# Mutations in a nanobody interface with a bacterial nucleotidyltransferase

Target, a nucleotidyltransferase from Bacteria (possibly one domain of it): MNNEIKIDIPHEKIAEFCKKNHIMKLSFFGSVLREDFGPDSDIDVLVDFIPGMGPGFFGLSHMELELSDIIGRKVDLRTPNELSRYFRDEVVSSARTEYAEG

Starting nanobody (VHH), numbered sequentially along the chain: QVQLVESGGGLVQAGGSLRLSCAASGFTVSSYPMAWYRQAPGKEREWVAAIAAGDGRTKYADSVKGRFTISRDNAKNTVYLQMNSLKPEDTAVYYCYVHLDSDYWGQGTQVTVSA

Predicted starting complex, target first:
């Protein structure tokens, strides 16, 4: 199974985005890691905020749009809380980390 | 039925060490980011350390970086805070925290560092 990222990654812009938004880890998951990734595919992104420092409900939507501009593709932004419990452990364990503090 | 129970606090001399524990039930600690906060009397609650879901990457407040270590034991469903080189300014009630469907806090454990 190929887990390579299928898009060009603006690493420095993503790091700046994470630092300003209290994100301690940002990872890619889903089709962007697979061979079925296509020109119309959304980019699935998992973010771990510092607990208690994440945005409110409306702020997450704004961050999704901002990150979409940075990456140049439509981003589907998720937190672990928003993943289906049936898939959460698989996604969390298989995601490819782009940014992490520490 | 989510519950966080802190333990391990106490009185310690400056320069000493303590290890705090946060036993969790009702959720899996490795599936969510978790944090320690602290509150000194008359002060606002402040963030101390966090651990990410999955691979367990960590982040620290500048005031504790290099002295404190957050970790977890997934088999015991427990998060720890190892506190070394303690200073009187570390005196506070320490709380474990997770955000699931709502905010969950433990009851807190008192840490007192004497000069």
């Amino acid at each position: 199974m190929n887990n390579e990222i299928k898009i060009d990654i603006p690493h420095e812009k993503i790091a700046e985005f994470c630092k300003k938004n209290h994100i301690m880890k940002l990872s890619f998951f889903g089709s962007v890691l697979r061979e079925d990734f296509g020109p119309d595919s959304d980019i699935d992104v998992l973010v771990d905020f510092i607990p208690g420092m994440g945005p409110g409900f409306f702020g997450l939507s704004h961050m999704e749009l901002e990150l979409s501009d940075i990456i140049g593709r439509k981003v589907d932004l998720r937190t672990p809380n928003e993943l289906s419990r049936y898939f959460r452990d698989e996604v969390v364990s298989s995601a490819r980390t782009e940014y992490a503090e520490g | 039925q989510v519950q966080l129970v802190e333990s391990g606090g106490g009185l310690v001399q400056a320069g000493g060490s303590l290890r705090l524990s946060c036993a969790a039930s009702g959720f899996t600690v490795s599936s969510y980011p978790m944090a320690w906060y602290r509150q000194a009397p008359g002060k606002e609650r402040e963030w101390v350390a966090a651990i990410a879901a999955g691979d367990g990457r960590t982040k620290y407040a500048d005031s504790v970086k290099g002295r404190f270590t957050i970790s977890r034991d997934n088999a015991k469903n427990t998060v720890y805070l190892q506190m070394n080189s303690l200073k009187p300014e570390d005196t506070a009630v320490y709380y474990c925290y997770v955000h699931l469907d709502s905010d969950y806090w433990g009851q807190g454990t008192q840490v007192t560092v004497s000069a």

The structures and binding outcomes described here were all computed, and none has been measured.

## CDR3 and CDR2 over the Pro51 loop and Lys25

The first variant carried Y97Q, with the starting design as the reference. Tyr97, in the binder's CDR3, packed against Pro51 and Gly52 in a loop of the target. The mutation was expected to reduce affinity greatly, and the reference was unchanged. No reliable placement was predicted for Gln97, so its contacts cannot be described. A likely reason is that glutamine has no aromatic ring to cover the proline.

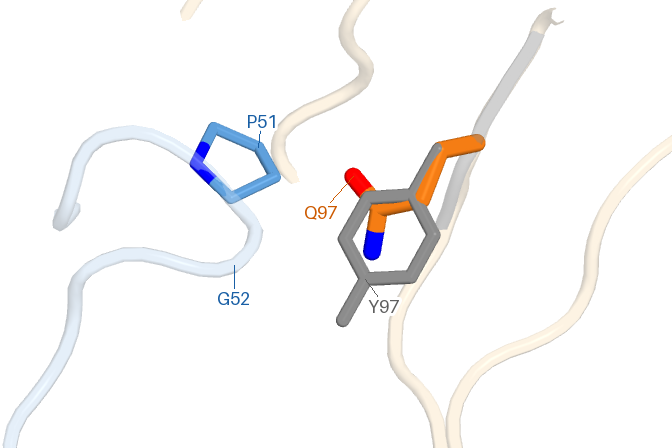
Close-up of Y97Q laid onto the earlier design's pose, with the old side chain in gray, the new one in orange, and target residues Pro51 and Gly52 in blue. Dashes in these pictures mark polar contacts in a single prediction; only those that persist from model to model count as bonds in the text.

The next variant tested D55Y in CDR2. The binder's Asp55 formed a salt bridge with target Lys25. With tyrosine there, the variant was a far poorer predicted binder, and the reference stayed in place. Its pose was too uncertain to assign contacts to Tyr55. Tyrosine has no negative charge with which to pair Lys25, which probably explains at least part of the loss.

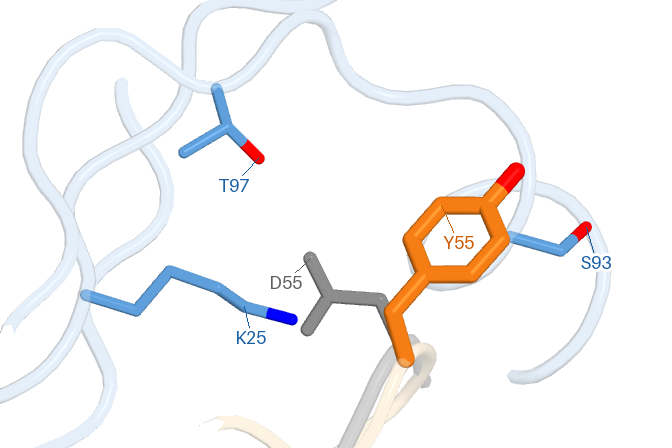
Close-up of D55Y, with target residues Lys25, Ser93 and Thr97.

Two mutations were then combined, A52G in CDR2 and H99L in CDR3. Ala52 packed on target residues Met24, Lys25 and Asp48, whereas His99 made only slight contact with target Asn81. Together they were expected to reduce affinity greatly, so neither was kept. The interface could not be modelled with confidence. Glycine lacks even alanine's small side chain for packing, which may have contributed, but the pair does not show which mutation did the harm.

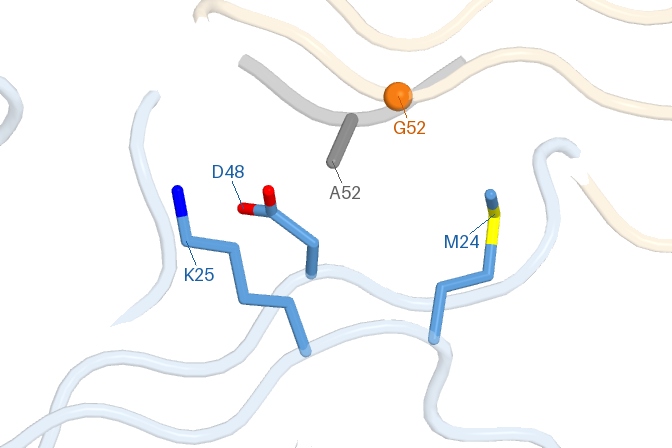
Close-up of A52G, with target residues Met24, Lys25 and Asp48.

## CDR1 and CDR3 beside Pro51 and Asn81

In CDR1, A35V replaced a small residue that packed on target Pro51. The result was a much poorer predicted binder, and the reference kept Ala35. No dependable position was found for the valine. Its extra bulk probably did not fit in the space that alanine had occupied.

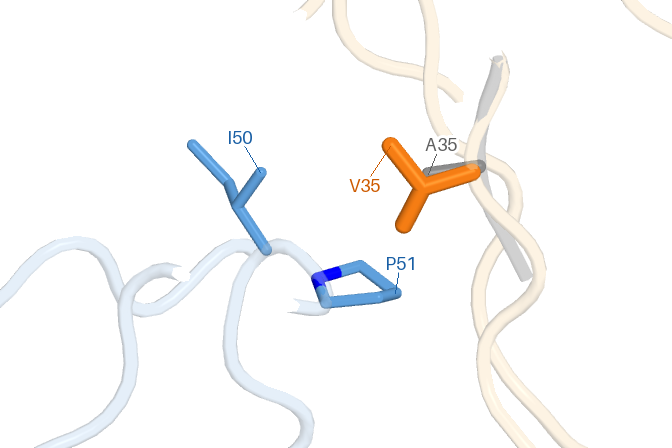
Close-up of A35V laid onto the earlier design's pose, with target residues Ile50 and Pro51.

L100M changed a CDR3 residue whose backbone hydrogen-bonded to target Asn81. Predicted affinity was essentially unchanged, and the reference was retained. Met100 kept the same backbone bond. Leucine and methionine are both hydrophobic and similar in size, so the exchange probably disturbed little.

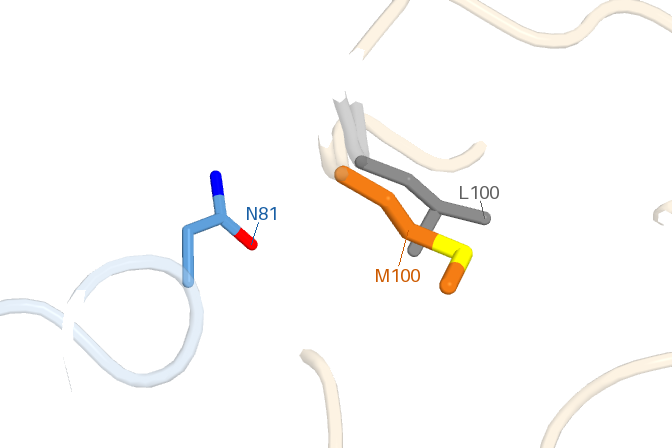
Close-up of L100M, with target residue Asn81.

## CDR2, CDR1 and CDR3 around Lys25, Asp48 and Asn81

A52S returned to the CDR2 residue that packed on target Met24, Lys25 and Asp48, this time as a single mutation. This variant was a better predicted binder and became the new reference. Ser52 packed on the same three target residues, with no new hydrogen bond identified, so the contacts alone do not explain the gain. A small polar side chain may simply suit the charged surroundings of Lys25 and Asp48 better than alanine.

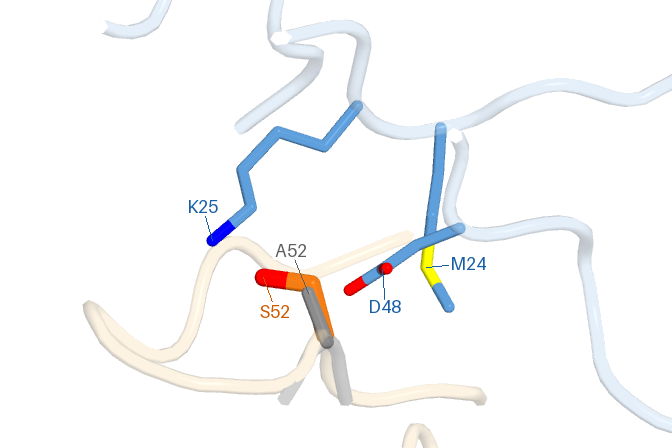
Close-up of A52S, with target residues Met24, Lys25 and Asp48.

On this Ser52 background, L100W put a large aromatic residue at the CDR3 position whose backbone bonded to target Asn81. Affinity was expected to fall, and Leu100 was kept. Trp100 preserved the backbone hydrogen bond, but the binder's Tyr32 no longer packed on target Pro80. The bulk of tryptophan may have shifted the neighbouring contacts.

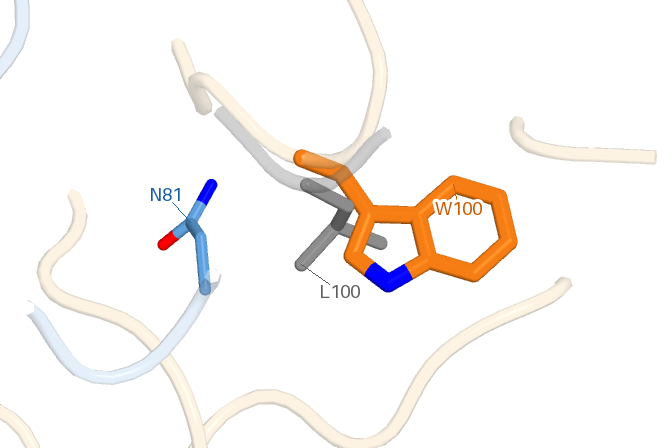
Close-up of L100W, with target residue Asn81.

D55G removed the side chain that formed the salt bridge with target Lys25. The variant was a poorer predicted binder, and the reference kept Asp55. Gly55 had no lasting contact with the target. The binder's Arg57 now packed on Lys25, while its Lys59 lost its packing on target Glu101. Loss of the charge pairing is the likeliest cause, since packing by another positively charged residue would not replace it.

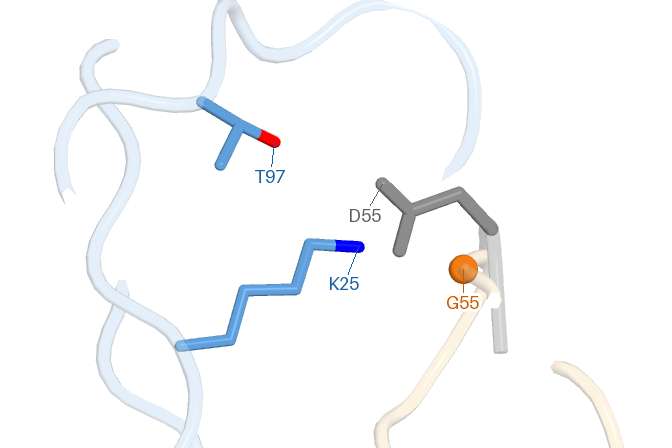
Close-up of D55G, with target residues Lys25 and Thr97.

P33D altered a CDR1 proline that packed on target Asp48, Pro51 and Pro80. Predicted affinity dropped sharply, leaving the reference as it was. The new side chain could not be placed with confidence. Aspartate would bring a negative charge towards Asp48, and repulsion between the two probably weighed against it.

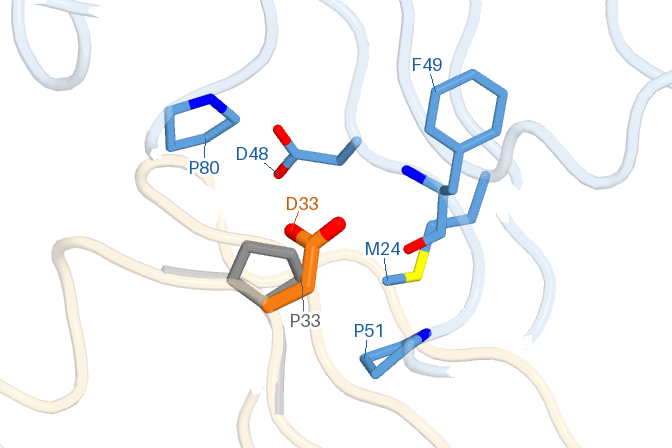
Close-up of P33D laid onto the earlier design's pose, with target residues Met24, Asp48, Phe49, Pro51 and Pro80.

A53S affected a CDR2 residue whose backbone hydrogen-bonded to target Lys25 and Asp48. The mutation was expected to enhance affinity, and the reference now carried both Ser52 and Ser53. The backbone bonds remained, and the serine side chain added a hydrogen bond to Asp48. The binder's Pro33 lost its packing on target Pro80, a cost that the added polar contact probably outweighed.

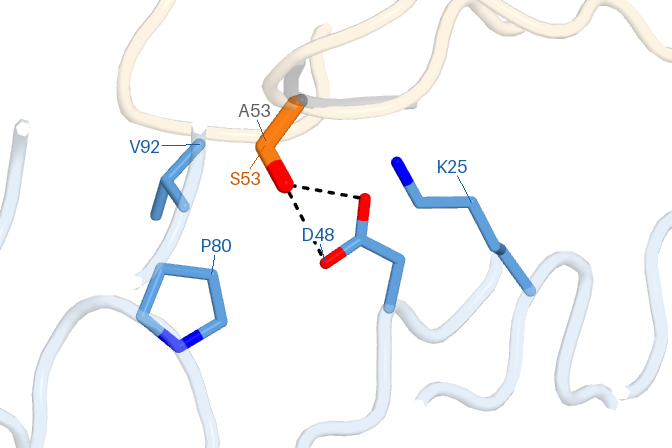
Close-up of A53S, with target residues Lys25, Asp48, Pro80 and Val92.

I51F enlarged a CDR2 side chain that had only marginal contact with target Met24. It gave a poorer predicted binder, and Ile51 was retained. Phe51 touched Met24 just as lightly, so the target contacts do not explain the decline.

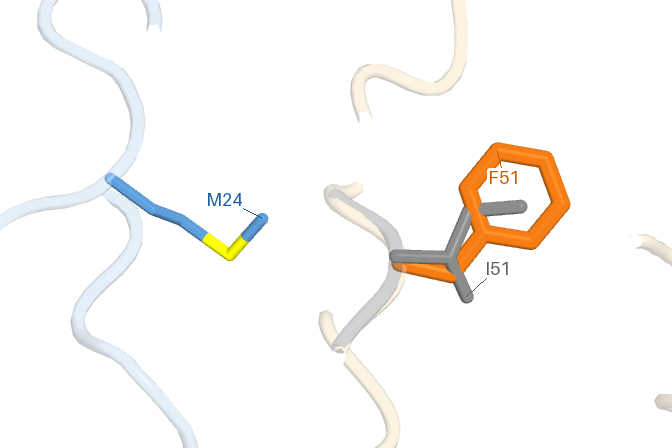
Close-up of I51F, with target residue Met24.

S53N replaced the serine that bonded to target Lys25 and Asp48 through its backbone and to Asp48 through its side chain. The variant was expected to bind far more weakly, and Ser53 stayed in the reference. Yet Asn53 kept the backbone bonds, its side chain hydrogen-bonded to both target residues, and Pro33 regained its packing on Pro80. These contacts do not account for the loss; the larger side chain may have carried a cost that they do not reveal.

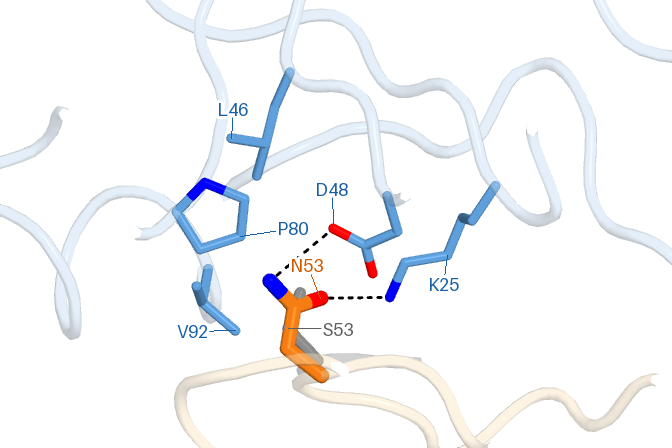
Close-up of S53N, with target residues Lys25, Leu46, Asp48, Pro80 and Val92.

## CDR1 and CDR2 between the Arg88 helix and the Lys25 strand

S30L and Y32H were introduced together in CDR1. Ser30 lightly touched target Val92; Tyr32 packed on target Pro80, Asn81 and Arg88 and hydrogen-bonded to Arg88. The double mutant was a better predicted binder, and both changes entered the reference. Leu30 made slight contact with Val92 and Ser93. His32 kept the packing of Tyr32 but hydrogen-bonded to Asn81 instead of Arg88, and the backbone of the binder's His99 also bonded to Asn81. The added bonding at Asn81 may have helped, although the separate effects of the two mutations are unknown.

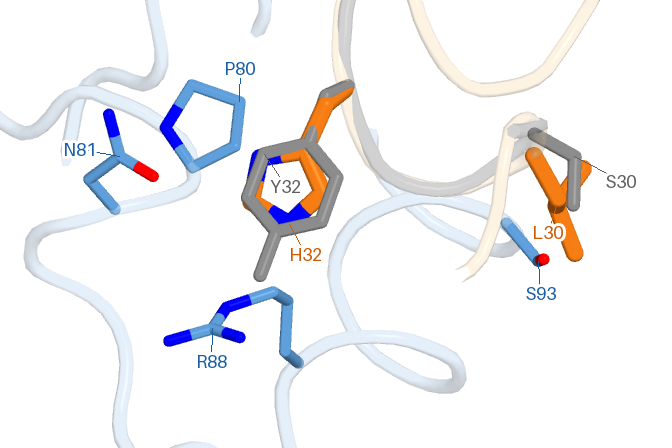
Close-up of Y32H and S30L, with target residues Pro80, Asn81, Arg88 and Ser93.

S53Q placed a longer polar side chain at the CDR2 position that bonded to target Lys25 and Asp48. A large loss of affinity was predicted, and the reference kept Ser53. Gln53 preserved the backbone bonds and the side-chain bond to Asp48, and also packed on Asp48 and Val92. More contact did not mean a better prediction here; as with asparagine, the extra size is a possible cause.

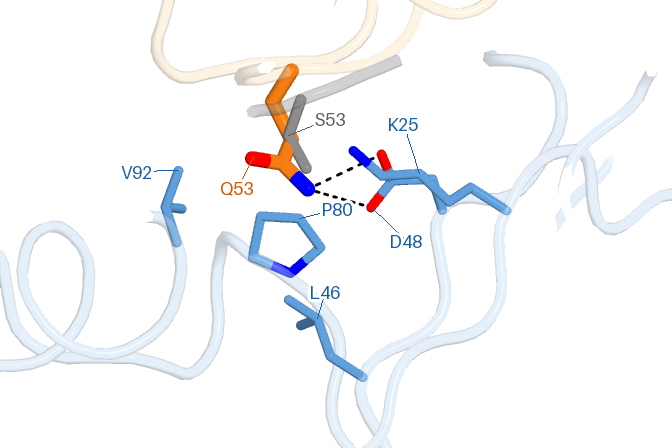
Close-up of S53Q, with target residues Lys25, Leu46, Asp48, Pro80 and Val92.

T58V changed a CDR2 residue that lightly touched target Met24, Glu101 and Gly102. It left predicted affinity about level, and the reference was not replaced. Val58 made the same light contacts, though His32 lost its packing on target Asn81. Threonine and valine are close in size, which fits the small effect.

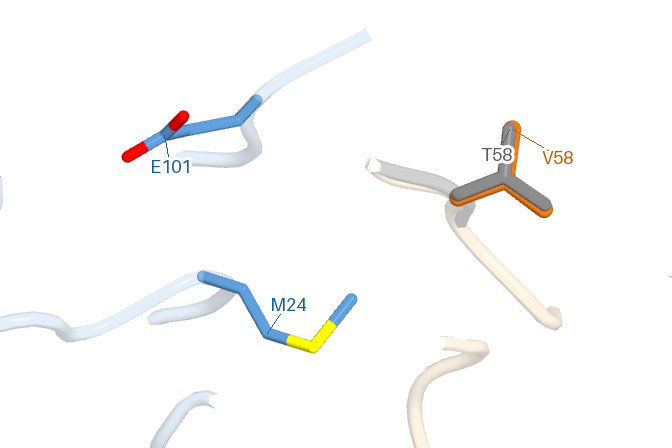
Close-up of T58V, with target residues Met24 and Glu101.

S53A and R57D were combined in CDR2. Ser53 bonded to target Lys25 and Asp48, and Arg57 packed on target Ala100. The pair made a far poorer predicted binder, and neither mutation was adopted. Ala53 kept the backbone bonds but lost the side-chain bond to Asp48. Asp57 still packed on Ala100 and formed a salt bridge with Lys25, while His32 lost its packing on Pro80. Lys25 already had Asp55 as a partner, so a second negative charge may have added little, but the two effects cannot be separated.

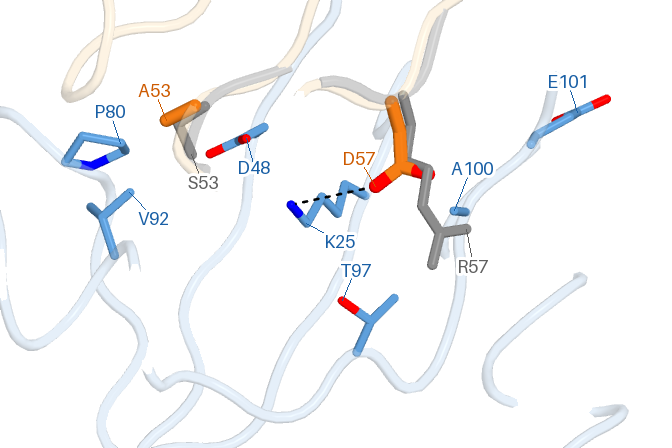
Close-up of S53A and R57D, with target residues Lys25, Asp48, Pro80, Val92, Thr97, Ala100 and Glu101.

S52R substituted a long, positively charged side chain for the serine that packed on target Met24, Lys25 and Asp48. Affinity was expected to fall steeply, and Ser52 was kept. The model gave no trustworthy contacts for Arg52. Its positive charge would probably be unwelcome beside Lys25.

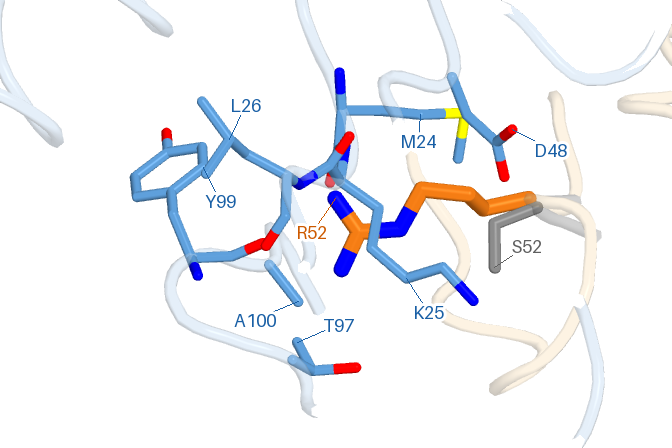
Close-up of S52R laid onto the earlier design's pose, with target residues Met24, Lys25, Leu26, Asp48, Thr97, Tyr99 and Ala100.

S52I and T58K were tested as a pair. Ser52 packed on target Met24, Lys25 and Asp48, and Thr58 lay lightly against Met24, Glu101 and Gly102. The combination was a much poorer predicted binder, so the reference did not change. Neither new residue had a reliable predicted position. Bulky, nonpolar isoleucine may have fitted badly near the charged residues, but the contribution of T58K remains unknown.

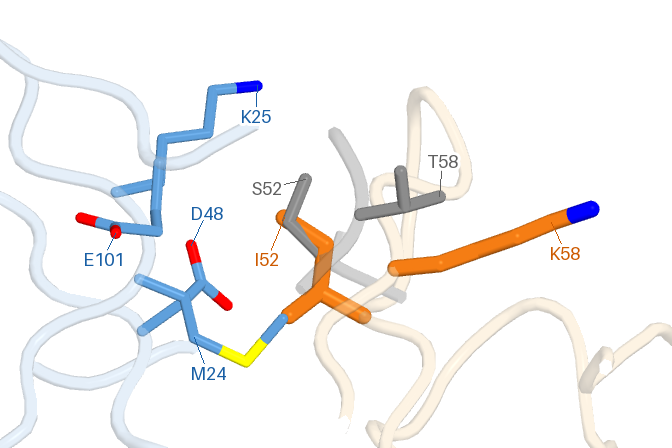
Close-up of S52I and T58K, with target residues Met24, Lys25, Asp48 and Glu101.

S31K in CDR1 was paired with L100M in CDR3. Ser31 packed on target Arg88 and hydrogen-bonded to target Asp89; the backbone of Leu100 bonded to target Asn81. The variant was expected to reduce affinity greatly, and both original residues were kept. Lys31 packed on Arg88 and Asp89 and formed a salt bridge with Asp89, while Met100 retained its backbone bond. Asp101 of the binder gained a backbone bond to Asn81, but those from the His32 side chain and the His99 backbone disappeared. Losing them may have outweighed the new salt bridge, though the pair assigns no blame to either mutation.

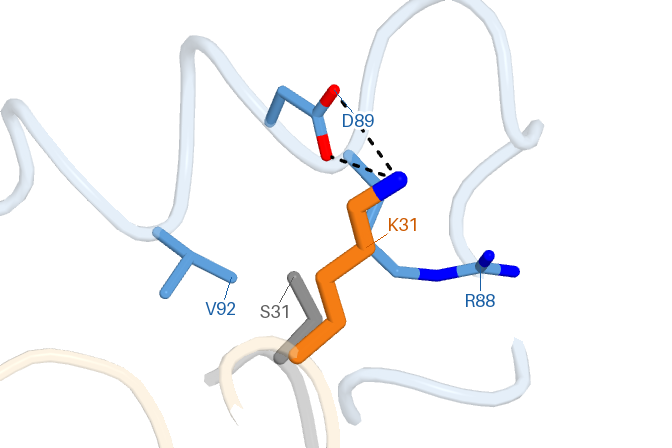
Close-up of S31K, with target residues Arg88, Asp89 and Val92.

## The complete interface

The best design overall was the reference carrying S30L, Y32H, A52S and A53S, predicted to be a far better binder than the starting nanobody.

Final nanobody: QVQLVESGGGLVQAGGSLRLSCAASGFTVLSHPMAWYRQAPGKEREWVAAISSGDGRTKYADSVKGRFTISRDNAKNTVYLQMNSLKPEDTAVYYCYVHLDSDYWGQGTQVTVSA

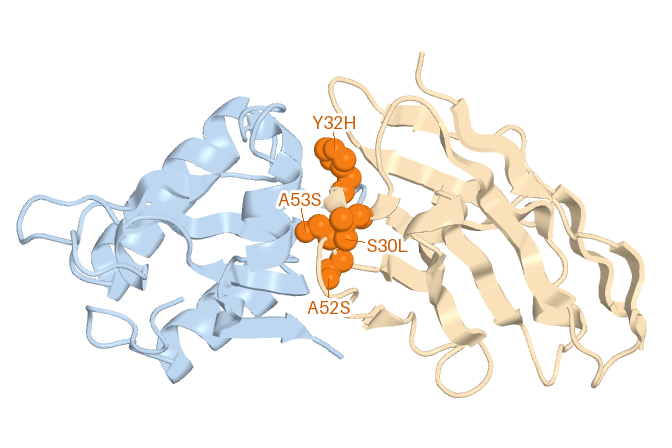
The whole final complex, with the target in pale blue, the binder in pale orange, and the side chains that differ from the start shown as orange spheres.

## What this target wants from a binder

The predictions favor small residues where CDR2 meets target Lys25 and Asp48. At binder position 52, serine was preferred to alanine, and arginine was strongly disfavored; glycine and isoleucine also fared badly, but only in combinations. At position 53, serine improved on alanine, while asparagine and glutamine were much worse despite keeping their hydrogen bonds. Extra contacts are therefore no guarantee of a better prediction.

Position 55 favors a negative charge to pair with Lys25: glycine was worse and tyrosine much worse. Moving that chemistry to position 57 has no support so far, although R57D was tested only alongside S53A.

Around target Pro51, the predictions favor Tyr97 for aromatic packing, a compact Ala35, and Pro33 rather than a negatively charged residue. Near target Asn81, position 100 tolerates leucine or methionine, but tryptophan was worse. Leu30 and His32 are favored as a pair, without evidence for either alone. Ser31 is the safer choice beside Arg88 and Asp89, since its lysine replacement failed to help in a double mutant.

Peripheral positions differ in tolerance: valine could replace Thr58 with little change, whereas phenylalanine at position 51 was unfavorable. Other modelled contacts, including Trp47 on target Ile50 and Met53 and the salt bridge from Lys59 to target Glu101, were never mutated, so keeping them is prudent but untested.